A tyrosine on one helix of the target, a bacterial helix-turn-helix conjugative transposon-like domain-containing protein, lay at the centre of the binding site, flanked by other tyrosines and aliphatic side chains. The binder was a 118-residue nanobody, numbered here sequentially along its chain. All structures and effects described came from prediction rather than measurement, and may not reflect real binding.

Target sequence: MNETTANTPHIQGGKGLLPYPVIVSAVSGDVDAMNTVLKYYEGYINTLSTRTMYDETGCPHPWLDMELRRRLETKLIITVMTFNVA

Starting nanobody: QVQLVESGGGLVQPGGSLRLSCAASGFPFGLLNVNWYRQVPGQGLEWVTSIKLFDITSYADSVKGRFTVSRDNPKSTVSLQMNSLKPEDTGVYYCMAYPPFGPDEQHWGQGTQVTVSS

Predicted starting complex, target first:
Amino acid sequence: MNETTANTPHIQGGKGLLPYPVIVSAVSGDVDAMNTVLKYYEGYINTLSTRTMYDETGCPHPWLDMELRRRLETKLIITVMTFNVA
Amino acid sequence: QVQLVESGGGLVQPGGSLRLSCAASGFPFGLLNVNWYRQVPGQGLEWVTSIKLFDITSYADSVKGRFTVSRDNPKSTVSLQMNSLKPEDTGVYYCMAYPPFGPDEQHWGQGTQVTVSS
């Protein structure tokens, strides 16, 4: 089941869509703007990059796959840089 | 402000194919998760498929193997290829986009009608 809940929170830690001016600045090559984009998405990227590893006794442990994390960050940067600003 | 427009619906015979499109403006579509839903008159809204950031896809069991979702970020579109259509696939198909970092800023299209009938 992948249905999104109907209730939209008013504010959740101050994160909604990235502000459009930040995106425009990042597309133009502003490093601070691009770092803001990466920070907005870092929790999502870390979740996707975290694997479950099982130890010798079968106990699960989270493990951050840093190579996958780096790849996903690169894909995000490319996605931003290829956006056509209107 | 994210705006979504669905297109590509129509009338098709059982066993036929349609390709739906969801076009976005106002935000990079590659930075959003996208779901397709369908509504059959007299029934509730049913999740059909998702394409999330980095092209991670999932499908409802009722459409697996017949439907394929894809994304074209330079064109700001998500496509839903529907093959081997059945009468039970009839409904209004909606795309919905949302940011991946938690609770729910949902942006909905207006829907496009798909009718599968002889």

That central residue, target Tyr41, touched all three binding loops: Leu31 in CDR1, Leu53 in CDR2, and Pro100 and Phe101 in CDR3. Each mutant was made from, and compared with, the best design so far, called the parent. Edits always refer to the nanobody.

## Positions 31, 50 and 98

Judged against the parent, leucine 31 to threonine, serine 50 to threonine and tyrosine 98 to phenylalanine conferred greatly diminished predicted binding. No reliable pose emerged. Only Leu31 had steadily touched the target, hydrogen-bonding through its backbone to Tyr41 and packing against Tyr41, Leu76, Thr79 and Val80. A shorter, polar threonine may have suited this greasy patch poorly.

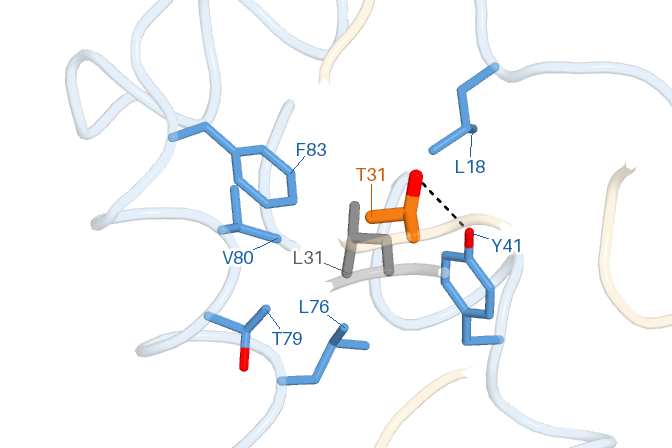
Leucine 31 to threonine near target Tyr41, Leu76 and Val80, with the old side chain gray, the new one orange and target residues blue. These views use one predicted model apiece and draw its polar contacts as dashes; some don't hold up in repeat predictions, and the text doesn't count them.

## Positions 33, 100 and 105

For asparagine 33 to leucine, proline 100 to valine and glutamate 105 to histidine, the computed outcome was strongly negative, and the model could not place the nanobody confidently. Asn33 and Glu105 had only grazed the target, whereas Pro100 had rested against its Tyr41 and Tyr44. Opening the proline ring plausibly loosened CDR3.

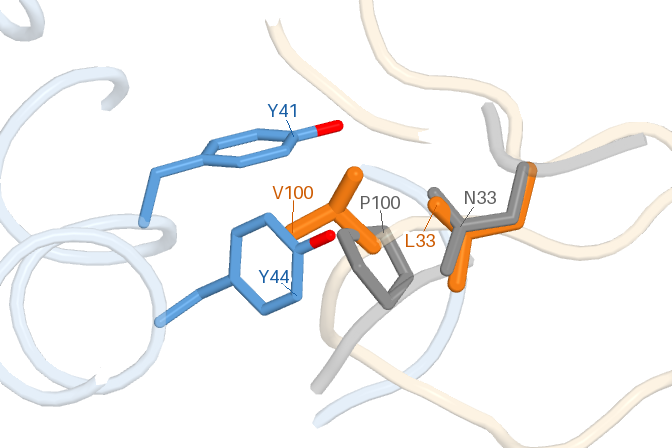
Proline 100 to valine and asparagine 33 to leucine, overlaid on the parent's pose beside target Tyr41 and Tyr44.

## Positions 33, 104 and 106

The predicted effect of asparagine 33 to tryptophan, aspartate 104 to valine and glutamine 106 to threonine was unfavorable, and the pose became uncertain. Asn33 had brushed target Tyr44 and the others had no steady contact, so lost interactions explained little.

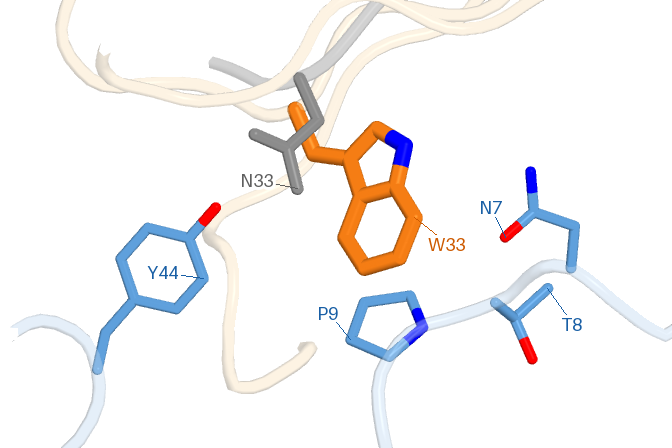
Asparagine 33 to tryptophan near target Asn7, Thr8, Pro9 and Tyr44.

## Positions 54 and 101

Relative to the parent, phenylalanine 54 to leucine and phenylalanine 101 to tryptophan sharply diminished modelled binding, leaving no dependable pose. Phe54 in CDR2 had nestled among target Tyr44, Ile45, Leu48, Leu72 and Lys75, a hydrophobic patch that leucine might cover less fully. Phe101 had met target Tyr40 and Tyr41, so either edit could have been responsible.

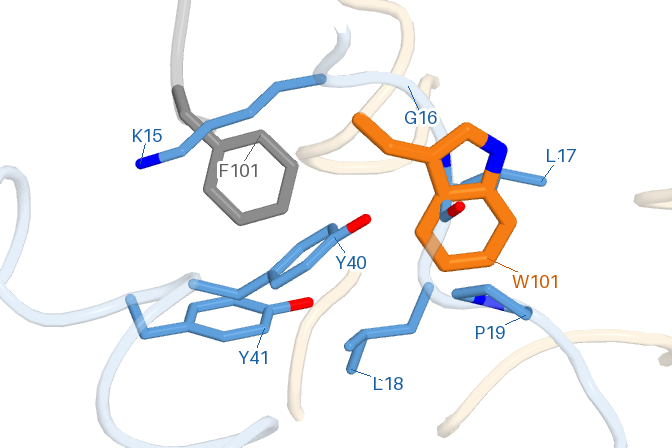
Phenylalanine 101 to tryptophan, overlaid on the parent's pose near target Leu17, Tyr40 and Tyr41.

## Positions 30 and 101

Glycine 30 to tyrosine with phenylalanine 101 to valine was computed to be negative for binding. Tyr30 reached target Thr79, Val80 and Phe83, where glycine had only skimmed Thr79. Val101 kept target Tyr40 but exchanged Tyr41 for Tyr44. The wider CDR1 contact thus brought no net benefit in this pairing.

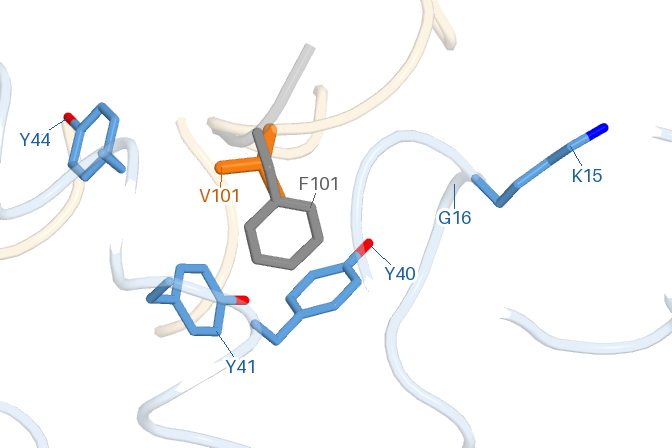
Phenylalanine 101 to valine near target Tyr40, Tyr41 and Tyr44.

## Positions 101 and 102

The expected effect of phenylalanine 101 to methionine and glycine 102 to tyrosine was highly favorable, and this mutant became the parent. Met101 lay against target Gly43 and Tyr44 instead of Tyr40 and Tyr41. Tyr102 covered target Gly16 and Tyr40, where glycine had made no steady contact. Nanobody Pro99 also reached target Gly16, and Glu105 hydrogen-bonded to that residue's backbone. A flexible methionine and a flat ring probably let CDR3 span the target's helix and adjacent loop, though neither edit was tested alone.

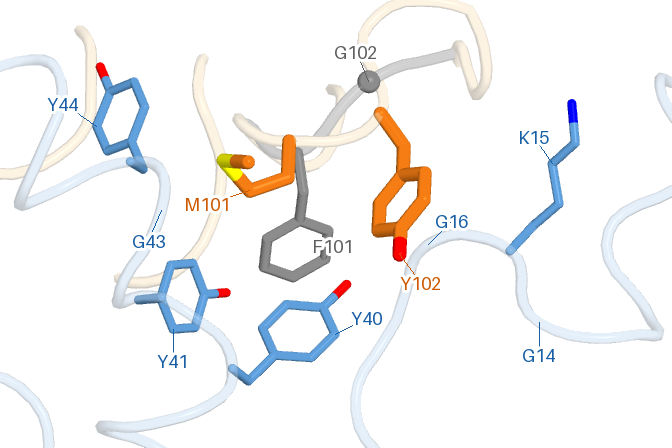
Phenylalanine 101 to methionine and glycine 102 to tyrosine near target Gly16, Tyr40, Gly43 and Tyr44.

## Positions 52, 100 and 104

Against the new parent, lysine 52 to arginine, proline 100 to serine and aspartate 104 to threonine conferred much weaker predicted binding. Ser100 hydrogen-bonded to target Tyr41 but lacked proline's packing on Tyr41 and Tyr44. Arg52 only brushed target Asn7 and Thr8, and Thr104 stayed clear. The pose shifted, and Leu31 lost its backbone bond to target Tyr41. The new polar contact apparently could not compensate.

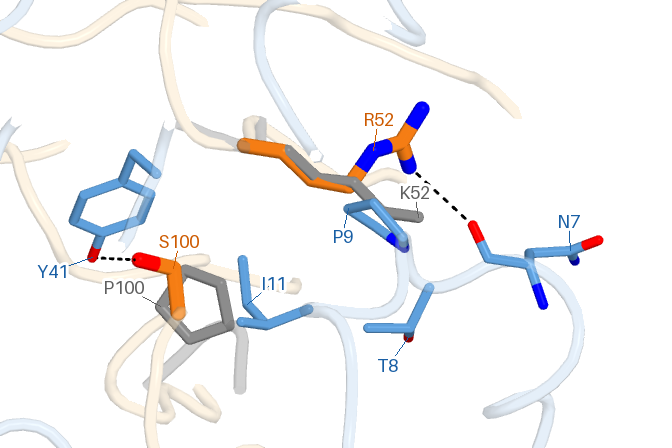
Proline 100 to serine and lysine 52 to arginine near target Asn7, Thr8 and Tyr41, with the parent overlaid on the new pose.

## Positions 28, 30 and 102

For proline 28 to tyrosine, glycine 30 to leucine and tyrosine 102 to arginine, the computed result was strongly negative. Tyr28 kept target Ile23 and Phe83, added Leu17 and Leu18, and hydrogen-bonded to the Leu18 backbone. Leu30 settled against target Thr79 and Phe83. Arg102, however, lost target Tyr40 and only skimmed Gly14 to Gly16, which may have outweighed the CDR1 gains.

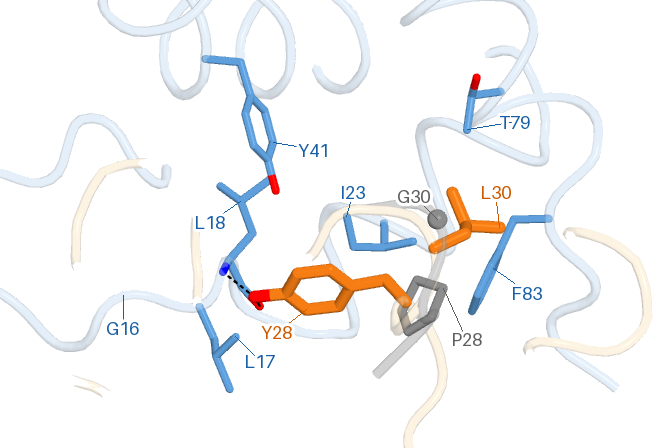
Proline 28 to tyrosine and glycine 30 to leucine near target Leu18, Ile23, Thr79 and Phe83.

## Positions 100, 102 and 104

The modelled effect of proline 100 to leucine, tyrosine 102 to leucine and aspartate 104 to tyrosine was very unfavorable, with no trustworthy pose. Both rings being replaced had packed against target tyrosines, and leucine's hydrophobicity was perhaps no substitute for their shapes.

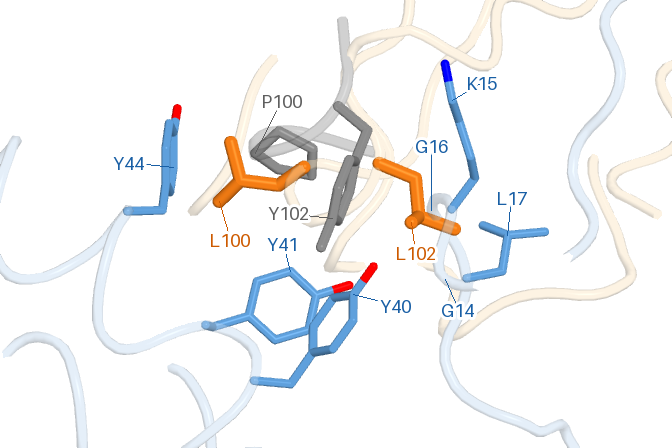
Tyrosine 102 to leucine and proline 100 to leucine, overlaid on the parent's pose near target Gly16, Tyr40, Tyr41 and Tyr44.

## Positions 28, 54 and 101

Compared with the parent, proline 28 to tyrosine, phenylalanine 54 to threonine and methionine 101 to phenylalanine greatly reduced predicted binding, and placement was uncertain. Phe54 had contacted target Ile45, Leu48, Leu72, Lys75 and Leu76, with a backbone hydrogen bond to Lys75. Threonine was probably too small and polar there, although the other edits also altered contact residues.

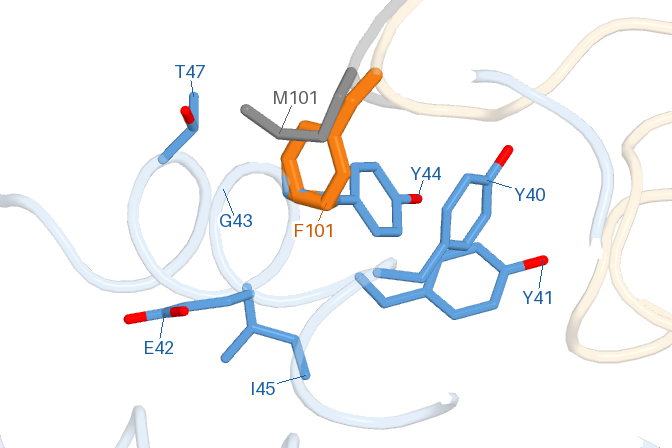
Methionine 101 to phenylalanine near target Tyr40, Tyr41, Gly43 and Tyr44.

## Positions 30, 33 and 54

Glycine 30 to tryptophan, asparagine 33 to serine and phenylalanine 54 to tryptophan gave a strongly negative computed outcome and no settled pose. Gly30 had sat close to target Thr79 and Phe83, and Phe54 against the same target helix, so the bulky indoles may have crowded that surface.

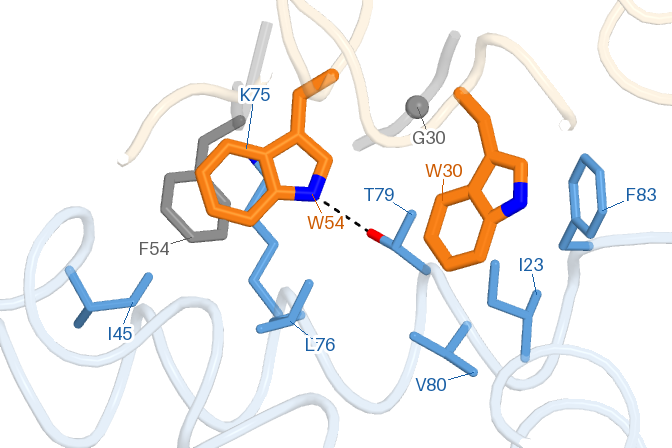
Phenylalanine 54 to tryptophan and glycine 30 to tryptophan near target Ile45, Lys75, Thr79 and Phe83.

## Positions 27, 29 and 99

The predicted effect of phenylalanine 27 to serine, phenylalanine 29 to isoleucine and proline 99 to serine was favorable, and all were carried into the next parent. Ser27 only grazed target Ile23, giving up phenylalanine's packing on Leu17, Leu18 and Ile23, while position 29 remained without steady contact. Ser99 traded target Gly16 and Leu17 for a hydrogen bond to Tyr40. Framework Val2 now met target Leu17, and Met101 added target Tyr40 and Tyr41. Smaller side chains may have let CDR3 seat more closely, but their contributions were not separated.

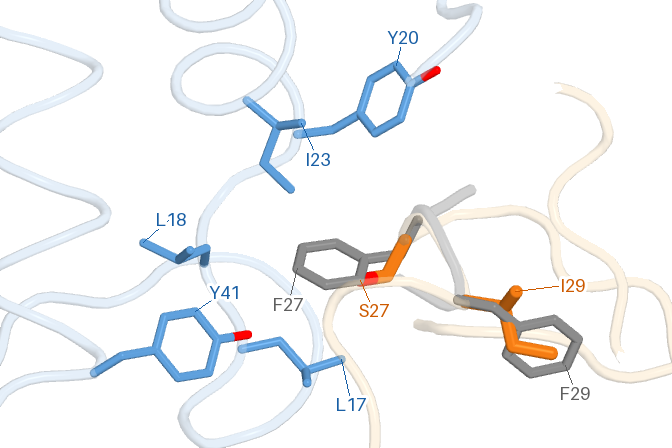
Phenylalanine 27 to serine and phenylalanine 29 to isoleucine near target Leu17, Leu18 and Ile23.

## Positions 100, 105 and 107

Judged against this parent, proline 100 to methionine, glutamate 105 to threonine and histidine 107 to tyrosine greatly diminished expected binding. No pose was convincing. Methionine lacked the rigidity of proline beside target Tyr41 and Tyr44, and threonine removed a negative charge next to target Lys15; either might have mattered.

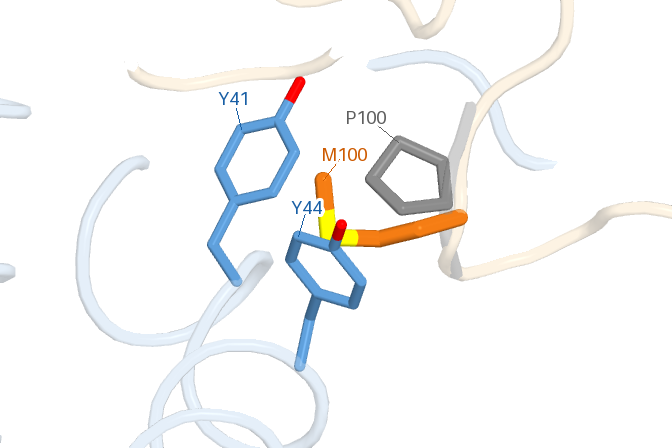
Proline 100 to methionine, overlaid on the parent's pose beside target Tyr41 and Tyr44.

## Positions 30, 31 and 99

For glycine 30 to tryptophan, leucine 31 to isoleucine and serine 99 to isoleucine, the computed outcome was strongly negative, without a reliable pose. Isoleucine could not reproduce the hydroxyl of Ser99, a likely partner for target Tyr40. The CDR1 edits also added bulk and changed branching near target Phe83.

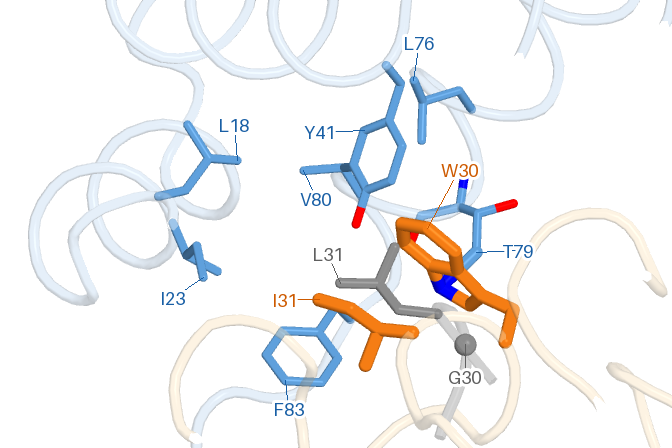
Leucine 31 to isoleucine and glycine 30 to tryptophan near target Ile23, Tyr41, Thr79 and Phe83.

## Positions 31 and 102

The modelled effect of leucine 31 to isoleucine and tyrosine 102 to lysine was very unfavorable. Ile31 preserved leucine's contacts with target Ile23, Tyr41 and Phe83, including the backbone bond. Lys102 only brushed target Lys15, Gly16 and Tyr40. This pointed toward the lost ring, or a positive charge near Lys15, without clearing isoleucine.

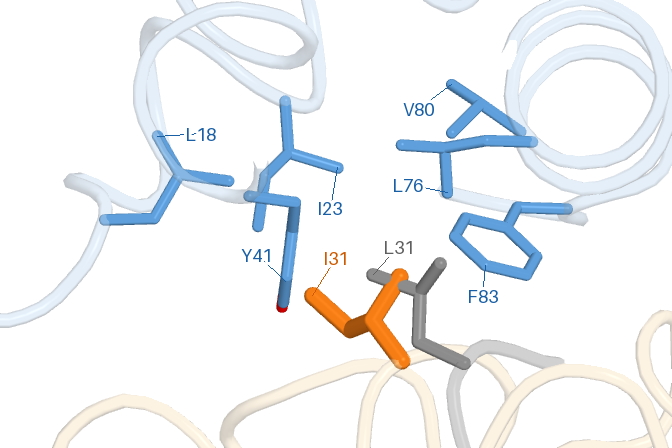
Leucine 31 to isoleucine near target Ile23, Tyr41 and Phe83.

## Positions 53, 99 and 102

Relative to the parent, leucine 53 to phenylalanine, serine 99 to tyrosine and tyrosine 102 to asparagine conferred far weaker predicted binding. Phe53 kept target Tyr41 and Tyr44 and added Leu76, but Tyr99 and Asn102 made only glancing contacts, and both lost target Tyr40. The pose shifted and Phe54 lost its bond to target Lys75, suggesting that Tyr40 had helped orient the nanobody.

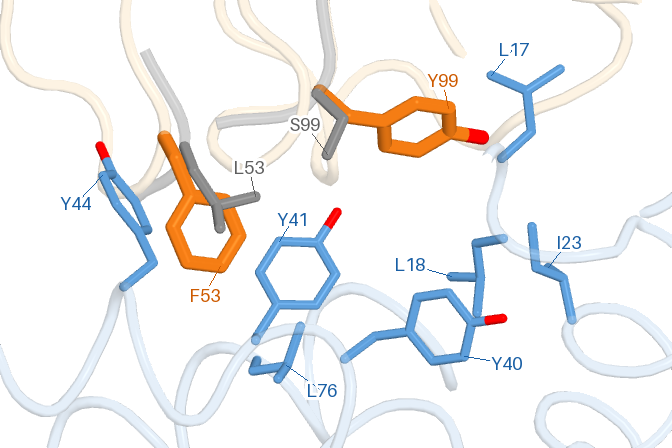
Leucine 53 to phenylalanine and serine 99 to tyrosine near target Tyr40, Tyr41, Tyr44 and Leu76.

## Positions 31 and 102 again

Leucine 31 to valine with tyrosine 102 to leucine was computed to be strongly negative for binding, and the pose was unresolved. Valine may have fallen short of target Ile23 and Phe83, while leucine offered no flat face for target Gly16 and Tyr40.

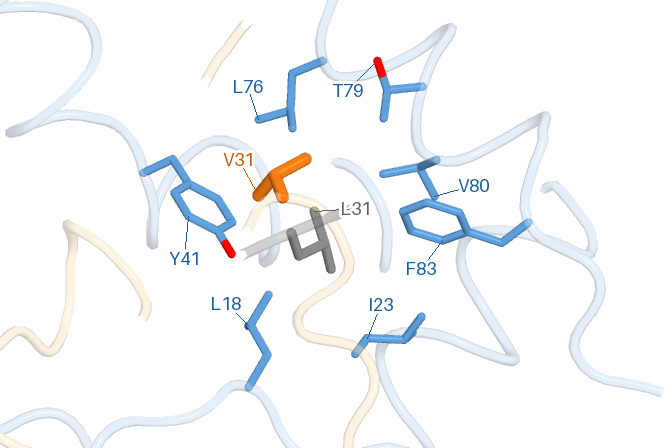
Leucine 31 to valine, overlaid on the parent's pose near target Ile23, Tyr41 and Phe83.

## Positions 27, 100 and 105

The expected effect of serine 27 to glycine, proline 100 to leucine and glutamate 105 to asparagine was very unfavorable, with no confident placement. Ser27 had contributed little contact, making the loss of proline beside the target's tyrosines, or of glutamate beside its Lys15, the likelier cause.

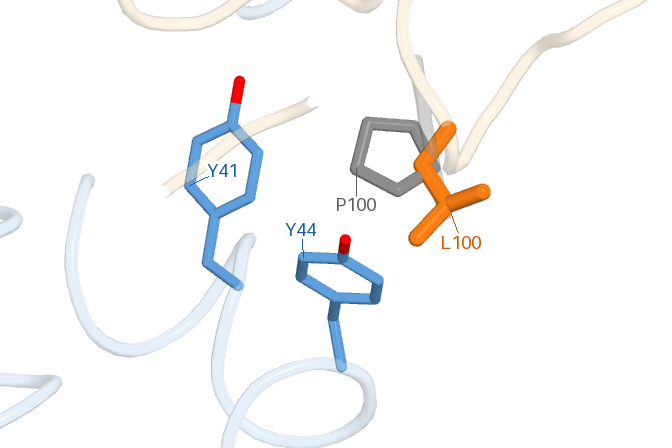
Proline 100 to leucine beside target Tyr41 and Tyr44.

## Positions 56, 101 and 102

Against the parent, isoleucine 56 to leucine, methionine 101 to phenylalanine and tyrosine 102 to arginine sharply diminished predicted binding. Leu56 sat more firmly on target Leu48. Phe101 gained target Leu17 but left Gly43 and Tyr44, and Arg102 kept target Gly16 but not Tyr40. The hydrogen bonds from Ser99 to target Tyr40 and from Phe54 to target Lys75 also disappeared, suggesting a disturbance beyond CDR3.

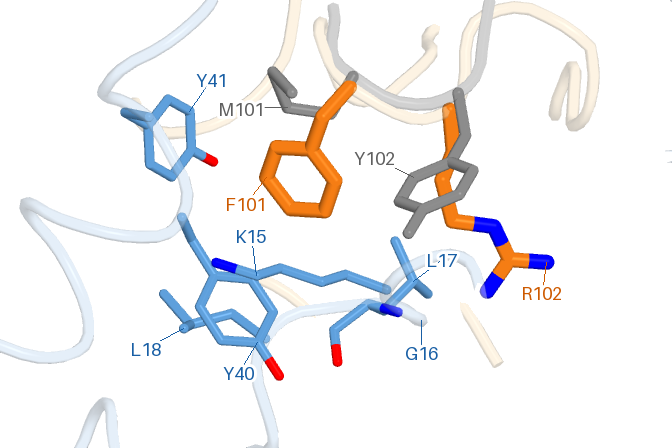
Methionine 101 to phenylalanine and tyrosine 102 to arginine near target Gly16, Leu17, Tyr40 and Tyr41, with the parent overlaid on the new pose.

## What the predictions favored

The best design carried Ser27, Ile29, Ser99, Met101 and Tyr102. It had a confidently modelled interface and far better predicted binding than the start.

Final nanobody: QVQLVESGGGLVQPGGSLRLSCAASGSPIGLLNVNWYRQVPGQGLEWVTSIKLFDITSYADSVKGRFTVSRDNPKSTVSLQMNSLKPEDTGVYYCMAYSPMYPDEQHWGQGTQVTVSS

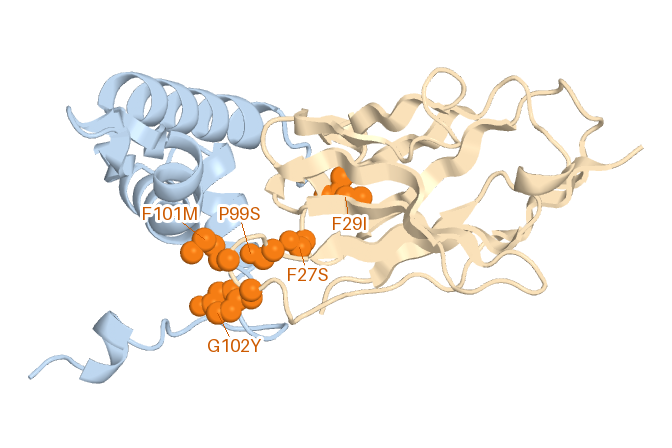
The final complex, with the target pale blue, the nanobody pale orange and side chains differing from the start as orange spheres.

Since edits always came in groups, the preferences at single positions remained inferences. The predictions favored a CDR3 fitted around target Tyr40, Tyr41 and Tyr44, with a small hydrogen-bonding residue at 99, a rigid proline at 100, a flexible methionine at 101 and an aromatic ring at 102 bridging to target Gly16. They also favored keeping leucine at 31 and 53 against target Tyr41, and phenylalanine at 54 on the patch around target Ile45, Leu48 and Leu72. The large ring at 27 was dispensable in the final combination.

The changes to avoid, on these predictions, were replacing Pro100, resizing Phe54, placing β-branched residues at 31 or bulk at 30 or 99, and exchanging Tyr102 for a charged or non-aromatic residue. Extra contacts at the rim did not make up for weaker packing on the target's central tyrosines.